# Side-chain swaps in a minibinder against an archaeal PadR-like regulator

The target is an archaeal transcriptional regulator of the PadR-like family.

Target sequence: MEEKLTKENLWLYILSILKERPAYPYEIGKLIEERFGWKPARVTAYMVMRSLRAKGYVRISVRRGEDTGKMRNYYEITESGIKLLEKGLQFLEKTLESLKGEHK

Starting binder: SDLAIFRRMQREFYEELARAVGGNSKALKKFYKKLENEDDDDDDFDEEDEDEDDDEVGRIIKRIFRIFDNWFDRLTDFLD

Backbone model:
């Protein structure tokens, strides 16, 4: 049951990670595993991420690595992505309240 | 109810996704190898750099992206 909710809502987890900080593409699966305890398939994570980028919820940014001095590509959440995440979280909170017998 | 509608939407989405992904491991392997280089993807590159096999892989990838595109459209409508 809990596994269904997590695997079926990968976009929520990706946006939550990126809201905290930008991340390199290969880090996303690791960060999800560390924070949420399960690891998405690499292809699935890539497809979700690329689709989020195509819809404007995520963008690529270039940052200088402080240790290396090299320019690196990261994923960042956009304003639209933050709004989507917030709406998704509001829906889940409302659903939880309804299940507990609260009306809102 | 809203939860029931949302779960049906997700079920349909993941069922389509699983069929496109789970039945095409060869295409996914080739796709994985491109991802391992992590190079930028000269995207928007019209003609495939690869040939016949890439036509099938490209078709599968485009179908998967269309599945995601439809999902996000439905998701935003539902959340509004």
């Amino acid at each position: 049951m809990e596994e269904k909710l997590t695997k079926e809502n990968l976009w929520l987890y990706i946006l939550s990670i990126l809201k905290e900080r930008p991340a390199y593409p290969y880090e996303i699966g690791k960060l999800i595993e560390e924070r949420f305890g399960w690891k998405p398939a690499r292809v699935t994570a890539y497809m979700v991420m690329r689709s989020l980028r195509a819809k404007g919820y995520v963008r690529i940014s270039v940052r200088r690595g402080e240790d290396t001095g090299k320019m690196r590509n990261y994923y960042e959440i956009t304003e639209s992505g933050i709004k989507l995440l917030e709406k998704g979280l509001q829906f889940l909170e409302k659903t939880l309240e309804s299940l507990k017998g609260e009306h809102k | 109810s809203d939860l029931a509608i949302f779960r049906r939407m997700q079920r349909e989405f993941y069922e389509e996704l699983a069929r496109a992904v789970g039945g095409n491991s060869k295409a996914l392997k080739k796709f994985y190898k491109k991802l391992e280089n992590e190079d930028d993807d000269d995207d928007d590159f019209d003609e495939e750099d690869e040939d016949e096999d890439d036509d099938e892989v490209g078709r599968i990838i485009k179908r998967i992206f269309r599945i995601f595109d439809n999902w996000f459209d439905r998701l935003t409508d539902f959340l509004d």

Every structure here is predicted, and every binding outcome is computed from those models rather than measured.

## F31M and D80E

For the F31M, D80E variant, the predicted strength of binding persists. In the binder's first helix, methionine 31 keeps the phenylalanine's contact with target M47 and trades Y46 for V43. At the C-terminus, glutamate gives up the aspartate's salt bridge to target K87, which suggests that bridge is dispensable. The starting design remains the parent.

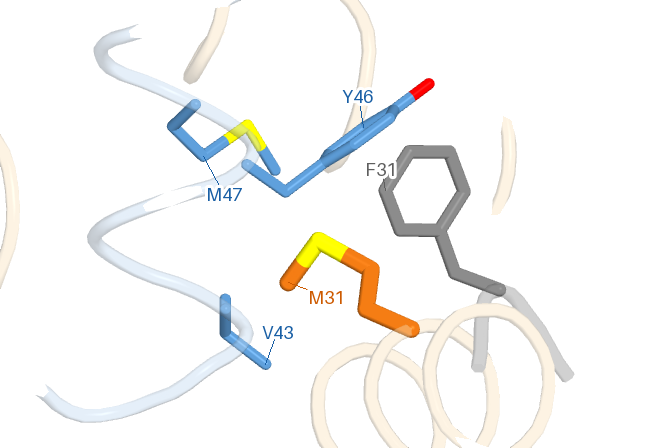
F31M beside target V43, Y46 and M47, with the old side chain gray, the new one orange and target residues blue. In every panel, a dashed line is a polar contact in that particular model; the text counts only contacts that most of the models share.

## L28Y and E47P

When you put L28Y and E47P into the binder, modelled affinity rises. Tyrosine 28 rests on target V43, as the leucine did. In the binder's loop, proline 47 settles against target Y46, where glutamate had no lasting partner, and neighbouring E48 now pairs with target R50. Proline may steady the loop, though neither swap is tested alone. This candidate becomes the parent.

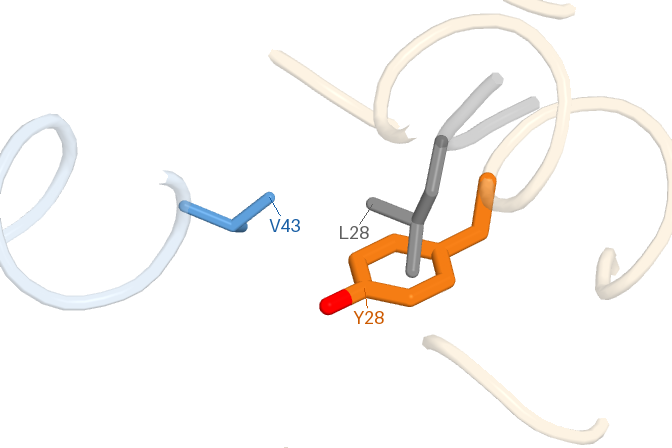
L28Y next to target V43.

## D44N, F68Y and L79A

Relative to the parent, D44N, F68Y and L79A make a far poorer predicted binder, with no reliable placement on the target. The parent's D44 only grazes target N73, but in its second helix F68 lies on target M47 and V48, and L79 on K87, G88 and F91. Burying a hydroxyl or shortening the leucine could each spoil that packing.

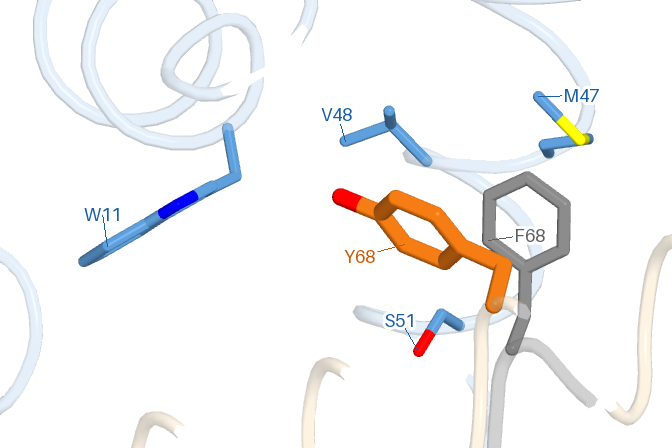
F68Y among target W11, M47, V48 and S51.

## F6H and R7F

With F6H and R7F, computed binding goes down. Histidine 6 still meets target F91, while position 7 loses its faint touch on target M1. Further along the first helix, Q10 loses its hydrogen bond to target N9, and F31 leaves target Y46 and M47. New contacts from the second helix do not compensate. Perhaps the more polar histidine anchors the first helix less well.

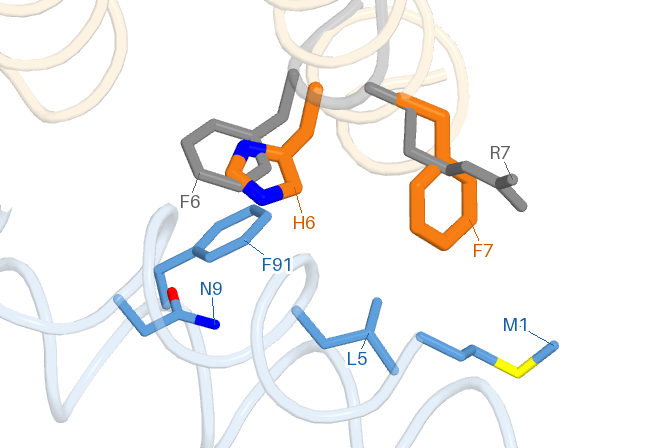
F6H and R7F with target M1, L5, N9 and F91.

## F31M, E38D, L79F and D80A

Combining F31M, E38D, L79F and D80A hurts predicted binding. Phenylalanine 79 adds target W11 and L84 to the leucine's contacts. However, methionine 31 retains only target M47, position 38 loses its backbone hydrogen bond to target R42, and the salt bridges from binder positions 80 and 69 to target K87 and K55 disappear. These losses may outweigh the larger ring's reach.

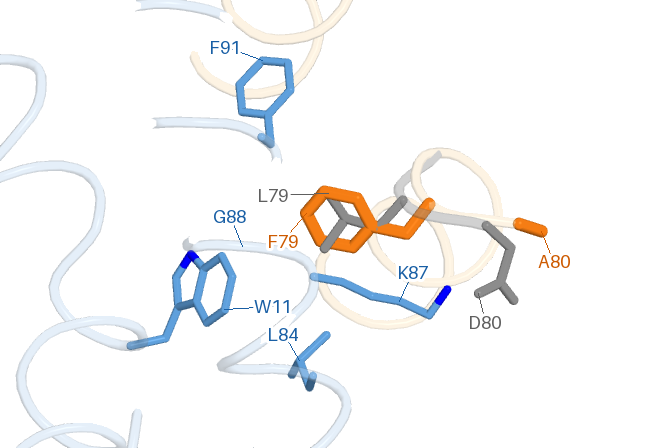
L79F and D80A with target W11, L84, K87, G88 and F91.

## D44H and I64F

With D44H and I64F in place, expected binding falls sharply, and the model finds no convincing complex. Loop residue D44 is marginal in the parent, whereas I64, in the second helix, sits directly on target M47. A bulky ring may not fit there, although the histidine could also be responsible.

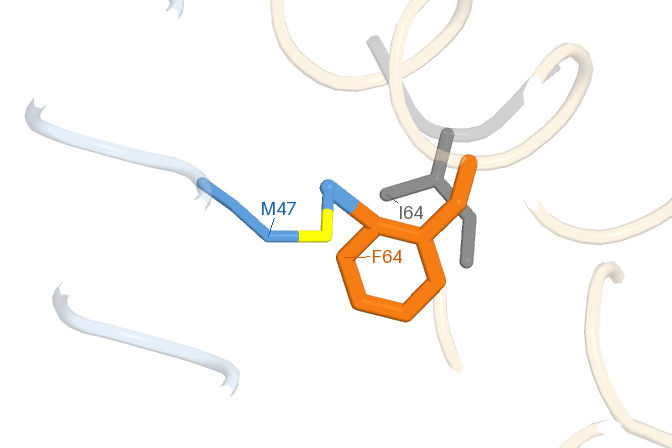
I64F beside target M47.

## D43T and F72T

For the D43T, F72T candidate, computed binding weakens. Threonine 43 gains a contact with target N73. In the second helix, threonine 72 hydrogen-bonds to target S51 and touches K55 and Y57, but abandons W11 and L52, which the phenylalanine covered. A small polar group is probably a poor exchange for that hydrophobic cover.

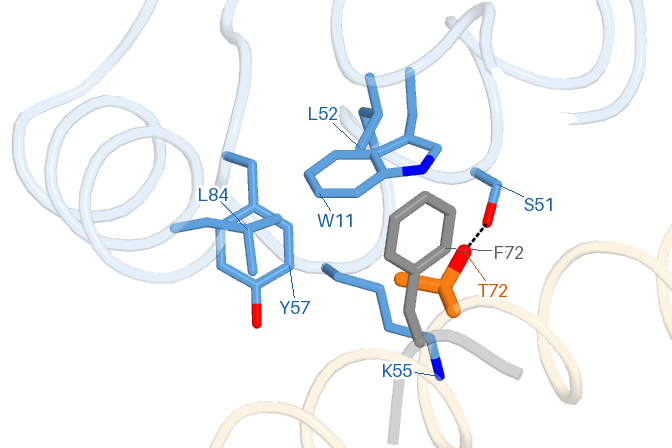
F72T among target W11, S51, L52, K55, Y57 and L84.

## R7Y and F68T

Put R7Y and F68T into the binder, and predicted affinity drops steeply, leaving no dependable docking. Binder R7 only brushes target M1, so the likelier cause is at position 68, where threonine offers target M47 and V48 much less nonpolar surface than phenylalanine.

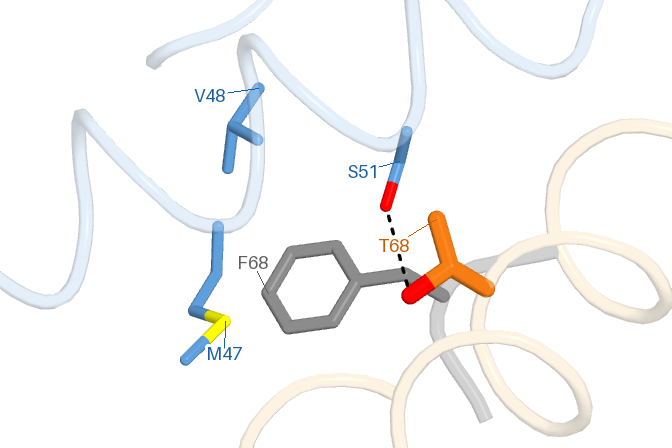
F68T facing target M47, V48 and S51.

## F6L and D43H

Compared with the parent, F6L and D43H give a poorer binder in the model. Leucine 6 still contacts target F91, and histidine 43 loses the aspartate's glancing touch on target R72. Elsewhere, binder Y14 stops packing against target E8, and binder D69 exchanges its salt bridge with target K55 for hydrogen bonds. The local contacts do not clearly explain the decline.

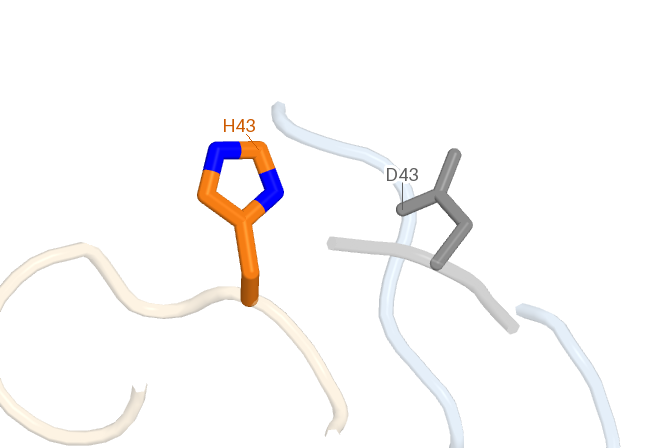
D43H in superimposed binders, with no target residue near enough to draw.

## Y32H, L35V and E36P

With Y32H, L35V and E36P, predicted binding goes down. At the end of the first helix, histidine 32 and the backbone of valine 35 gain hydrogen bonds to target R42 while keeping their earlier packing around V43. Position 36 stays peripheral. The contacts do not account for the loss, but proline and β-branched valine both suit helices poorly, which might.

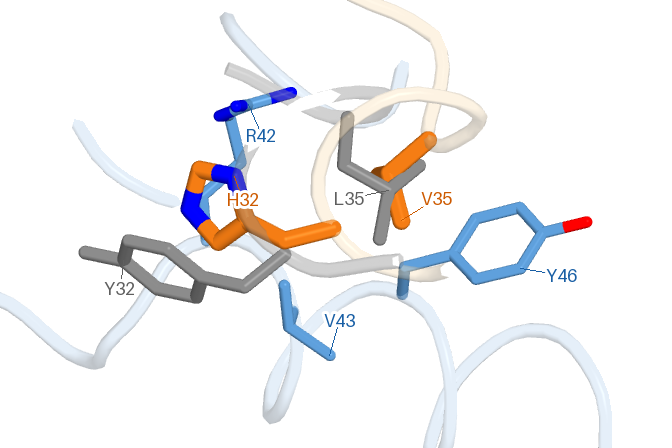
L35V and Y32H in superimposed binders, with target R42, V43 and Y46.

## D41E, E48I and F72R

Together, D41E, E48I and F72R badly hurt modelled binding, and no trustworthy arrangement emerges. In the parent's loop, the D41 backbone bonds to target K70, and E48 makes a salt bridge with target R50 that isoleucine cannot. Arginine 72 would bring positive charge to hydrophobic target W11 and L52, beside the like-charged K55. Any of these swaps could contribute.

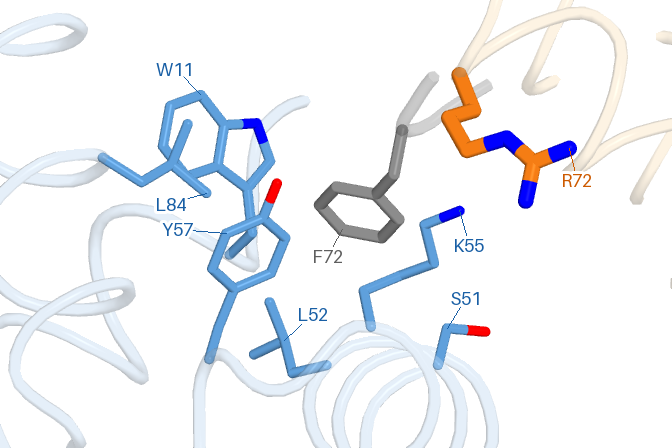
F72R overlaid on the parent, with target W11, S51, L52, K55, Y57 and L84.

## Y32K and D44N

With Y32K and D44N in place, predicted binding rises. Lysine 32 leans on target V43 as tyrosine did, and asparagine 44 still only skims target N73, so the contacts offer no explanation. The result does suggest that F68Y or L79A, rather than D44N, drove the earlier collapse. This candidate is the new parent.

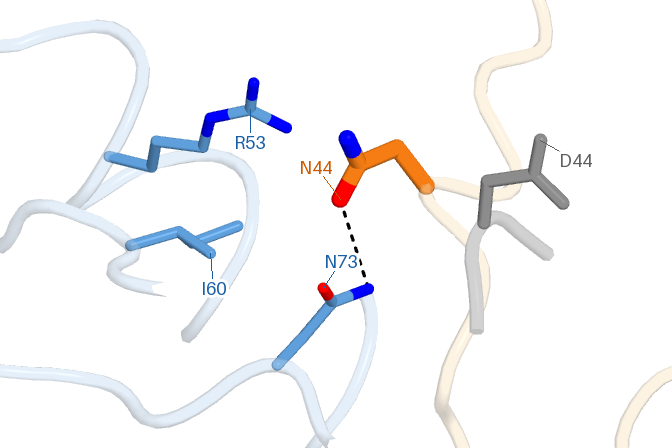
D44N in superimposed binders, near target R53, I60 and N73.

## F68L, L75F, L79W and D80N

For the F68L, L75F, L79W, D80N variant, expected binding strength shrinks drastically, and the binder cannot be placed with confidence. In the parent, F68 covers target M47 and V48, L75 meets target W11, L79 lies over target G88 and F91, and D80 pairs with target K87. Shrinking one hydrophobic side chain while enlarging two plausibly disrupts the second helix's fit.

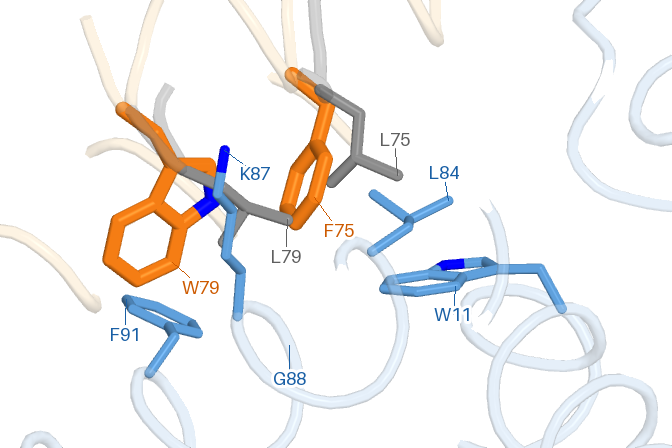
L79W and L75F overlaid on the parent, with target W11, L84, K87, G88 and F91.

## Y14R, E38M, D40E and D43Y

When you introduce Y14R, E38M, D40E and D43Y, computed affinity rises. In the first helix, arginine 14 forms a salt bridge with target E8, replacing tyrosine's hydrogen bond to that residue's backbone.

The loop positions, previously at the margins, now engage. The backbone of M38 bonds to target R42, and the longer E40 reaches that arginine for a salt bridge. Y43 spreads over target V62, M71 and R72, with a backbone bond to N73, while binder D41 picks up target Y24 and Y26. No single swap can be credited, and all four pass into the parent.

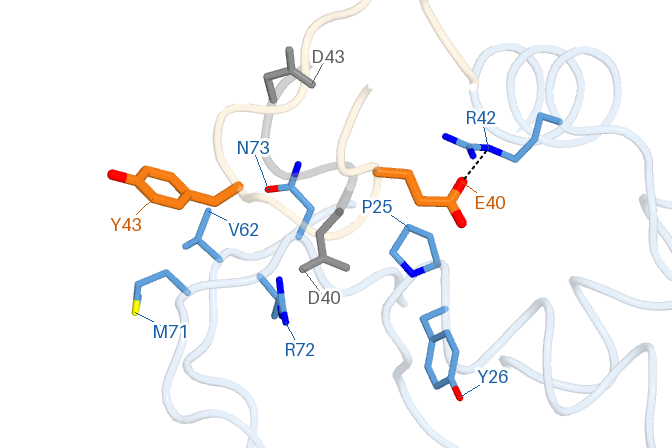
D43Y and D40E in superimposed binders, with target P25, Y26, R42, V62, M71, R72 and N73.

## D2M, F65G and F72L

Relative to the parent, D2M, F65G and F72L make a better predicted binder. Leucine 72 drops target K55 but keeps W11, S51 and L52, so hydrophobicity seems to matter more here than aromaticity. Methionine 2 remains peripheral, and glycine 65 gives up packing against target R50, S51 and A54. Binder E40 moves from target R42 to Y24 and Y26. Removing the ring at 65 may give the loop room, but that is conjecture. These swaps carry forward.

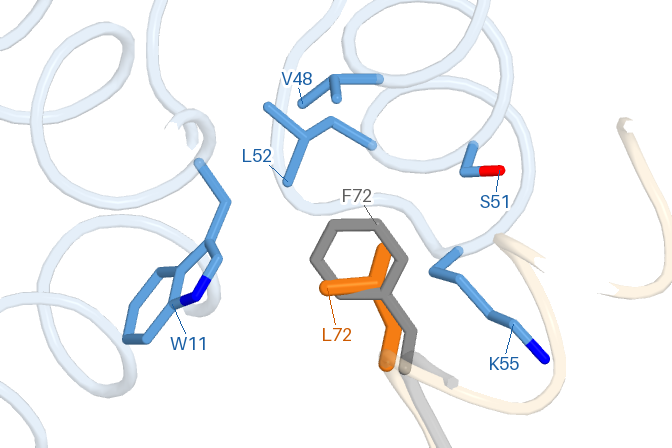
F72L among target W11, V48, S51, L52 and K55.

## F6V and L35E

With F6V and L35E, modelled binding goes far down, and no credible complex forms. The parent's L35 nestles among target R42, V43 and Y46, where glutamate would probably bury a charge. Valine 6 may also be too short to cover target F91 as phenylalanine does. The parent stands.

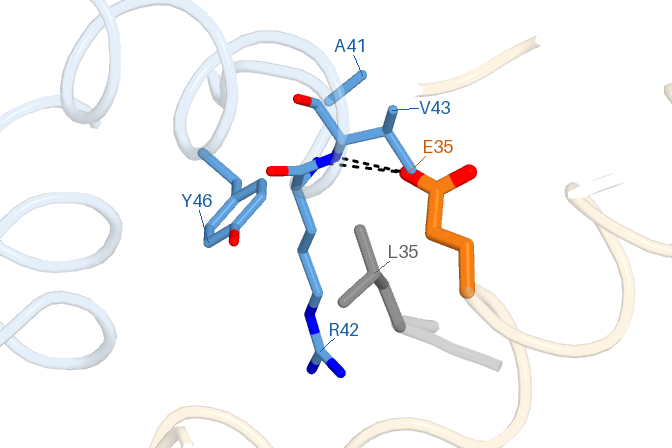
L35E beside target A41, R42, V43 and Y46.

## What the target wants

The best design is the candidate that adds D2M, F65G and F72L to the inherited L28Y, E47P, Y32K, D44N, Y14R, E38M, D40E and D43Y. It is predicted to bind far better than the start, with a confidently modelled interface.

Final binder: SMLAIFRRMQREFREELARAVGGNSKAYKKFKKKLENMDEDDYNFDPEDEDEDDDEVGRIIKRIGRIFDNWLDRLTDFLD

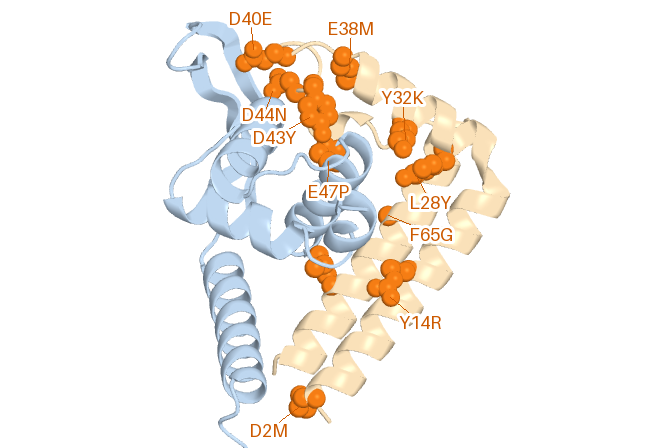
The final complex, with the target pale blue, the binder pale orange and side chains that differ from the start as orange spheres.

The predictions favor closely fitted hydrophobic side chains on both binder helices: phenylalanine 6 on target F91, leucine 35 on V43 and Y46, isoleucine 64 and phenylalanine 68 on M47, leucines 72 and 75 around W11, and leucine 79 over G88. Phenylalanine also serves at 72.

Around that core, they favor arginine 14 opposite target E8 and a loop mixing acids with rings. In the final model, binder D41 pairs with target K70 and R72, and binder D46 and E48 with target R53. Binder Y43 has shifted onto target P25, Y26 and R42, while binder F45 and P47 add packing.

The models argue against polar or charged residues at binder positions 35, 68 and 72, resizing the side chains at 6, 64, 68 and 79, and proline within the first helix. Because the swaps always come in groups, each preference remains an inference.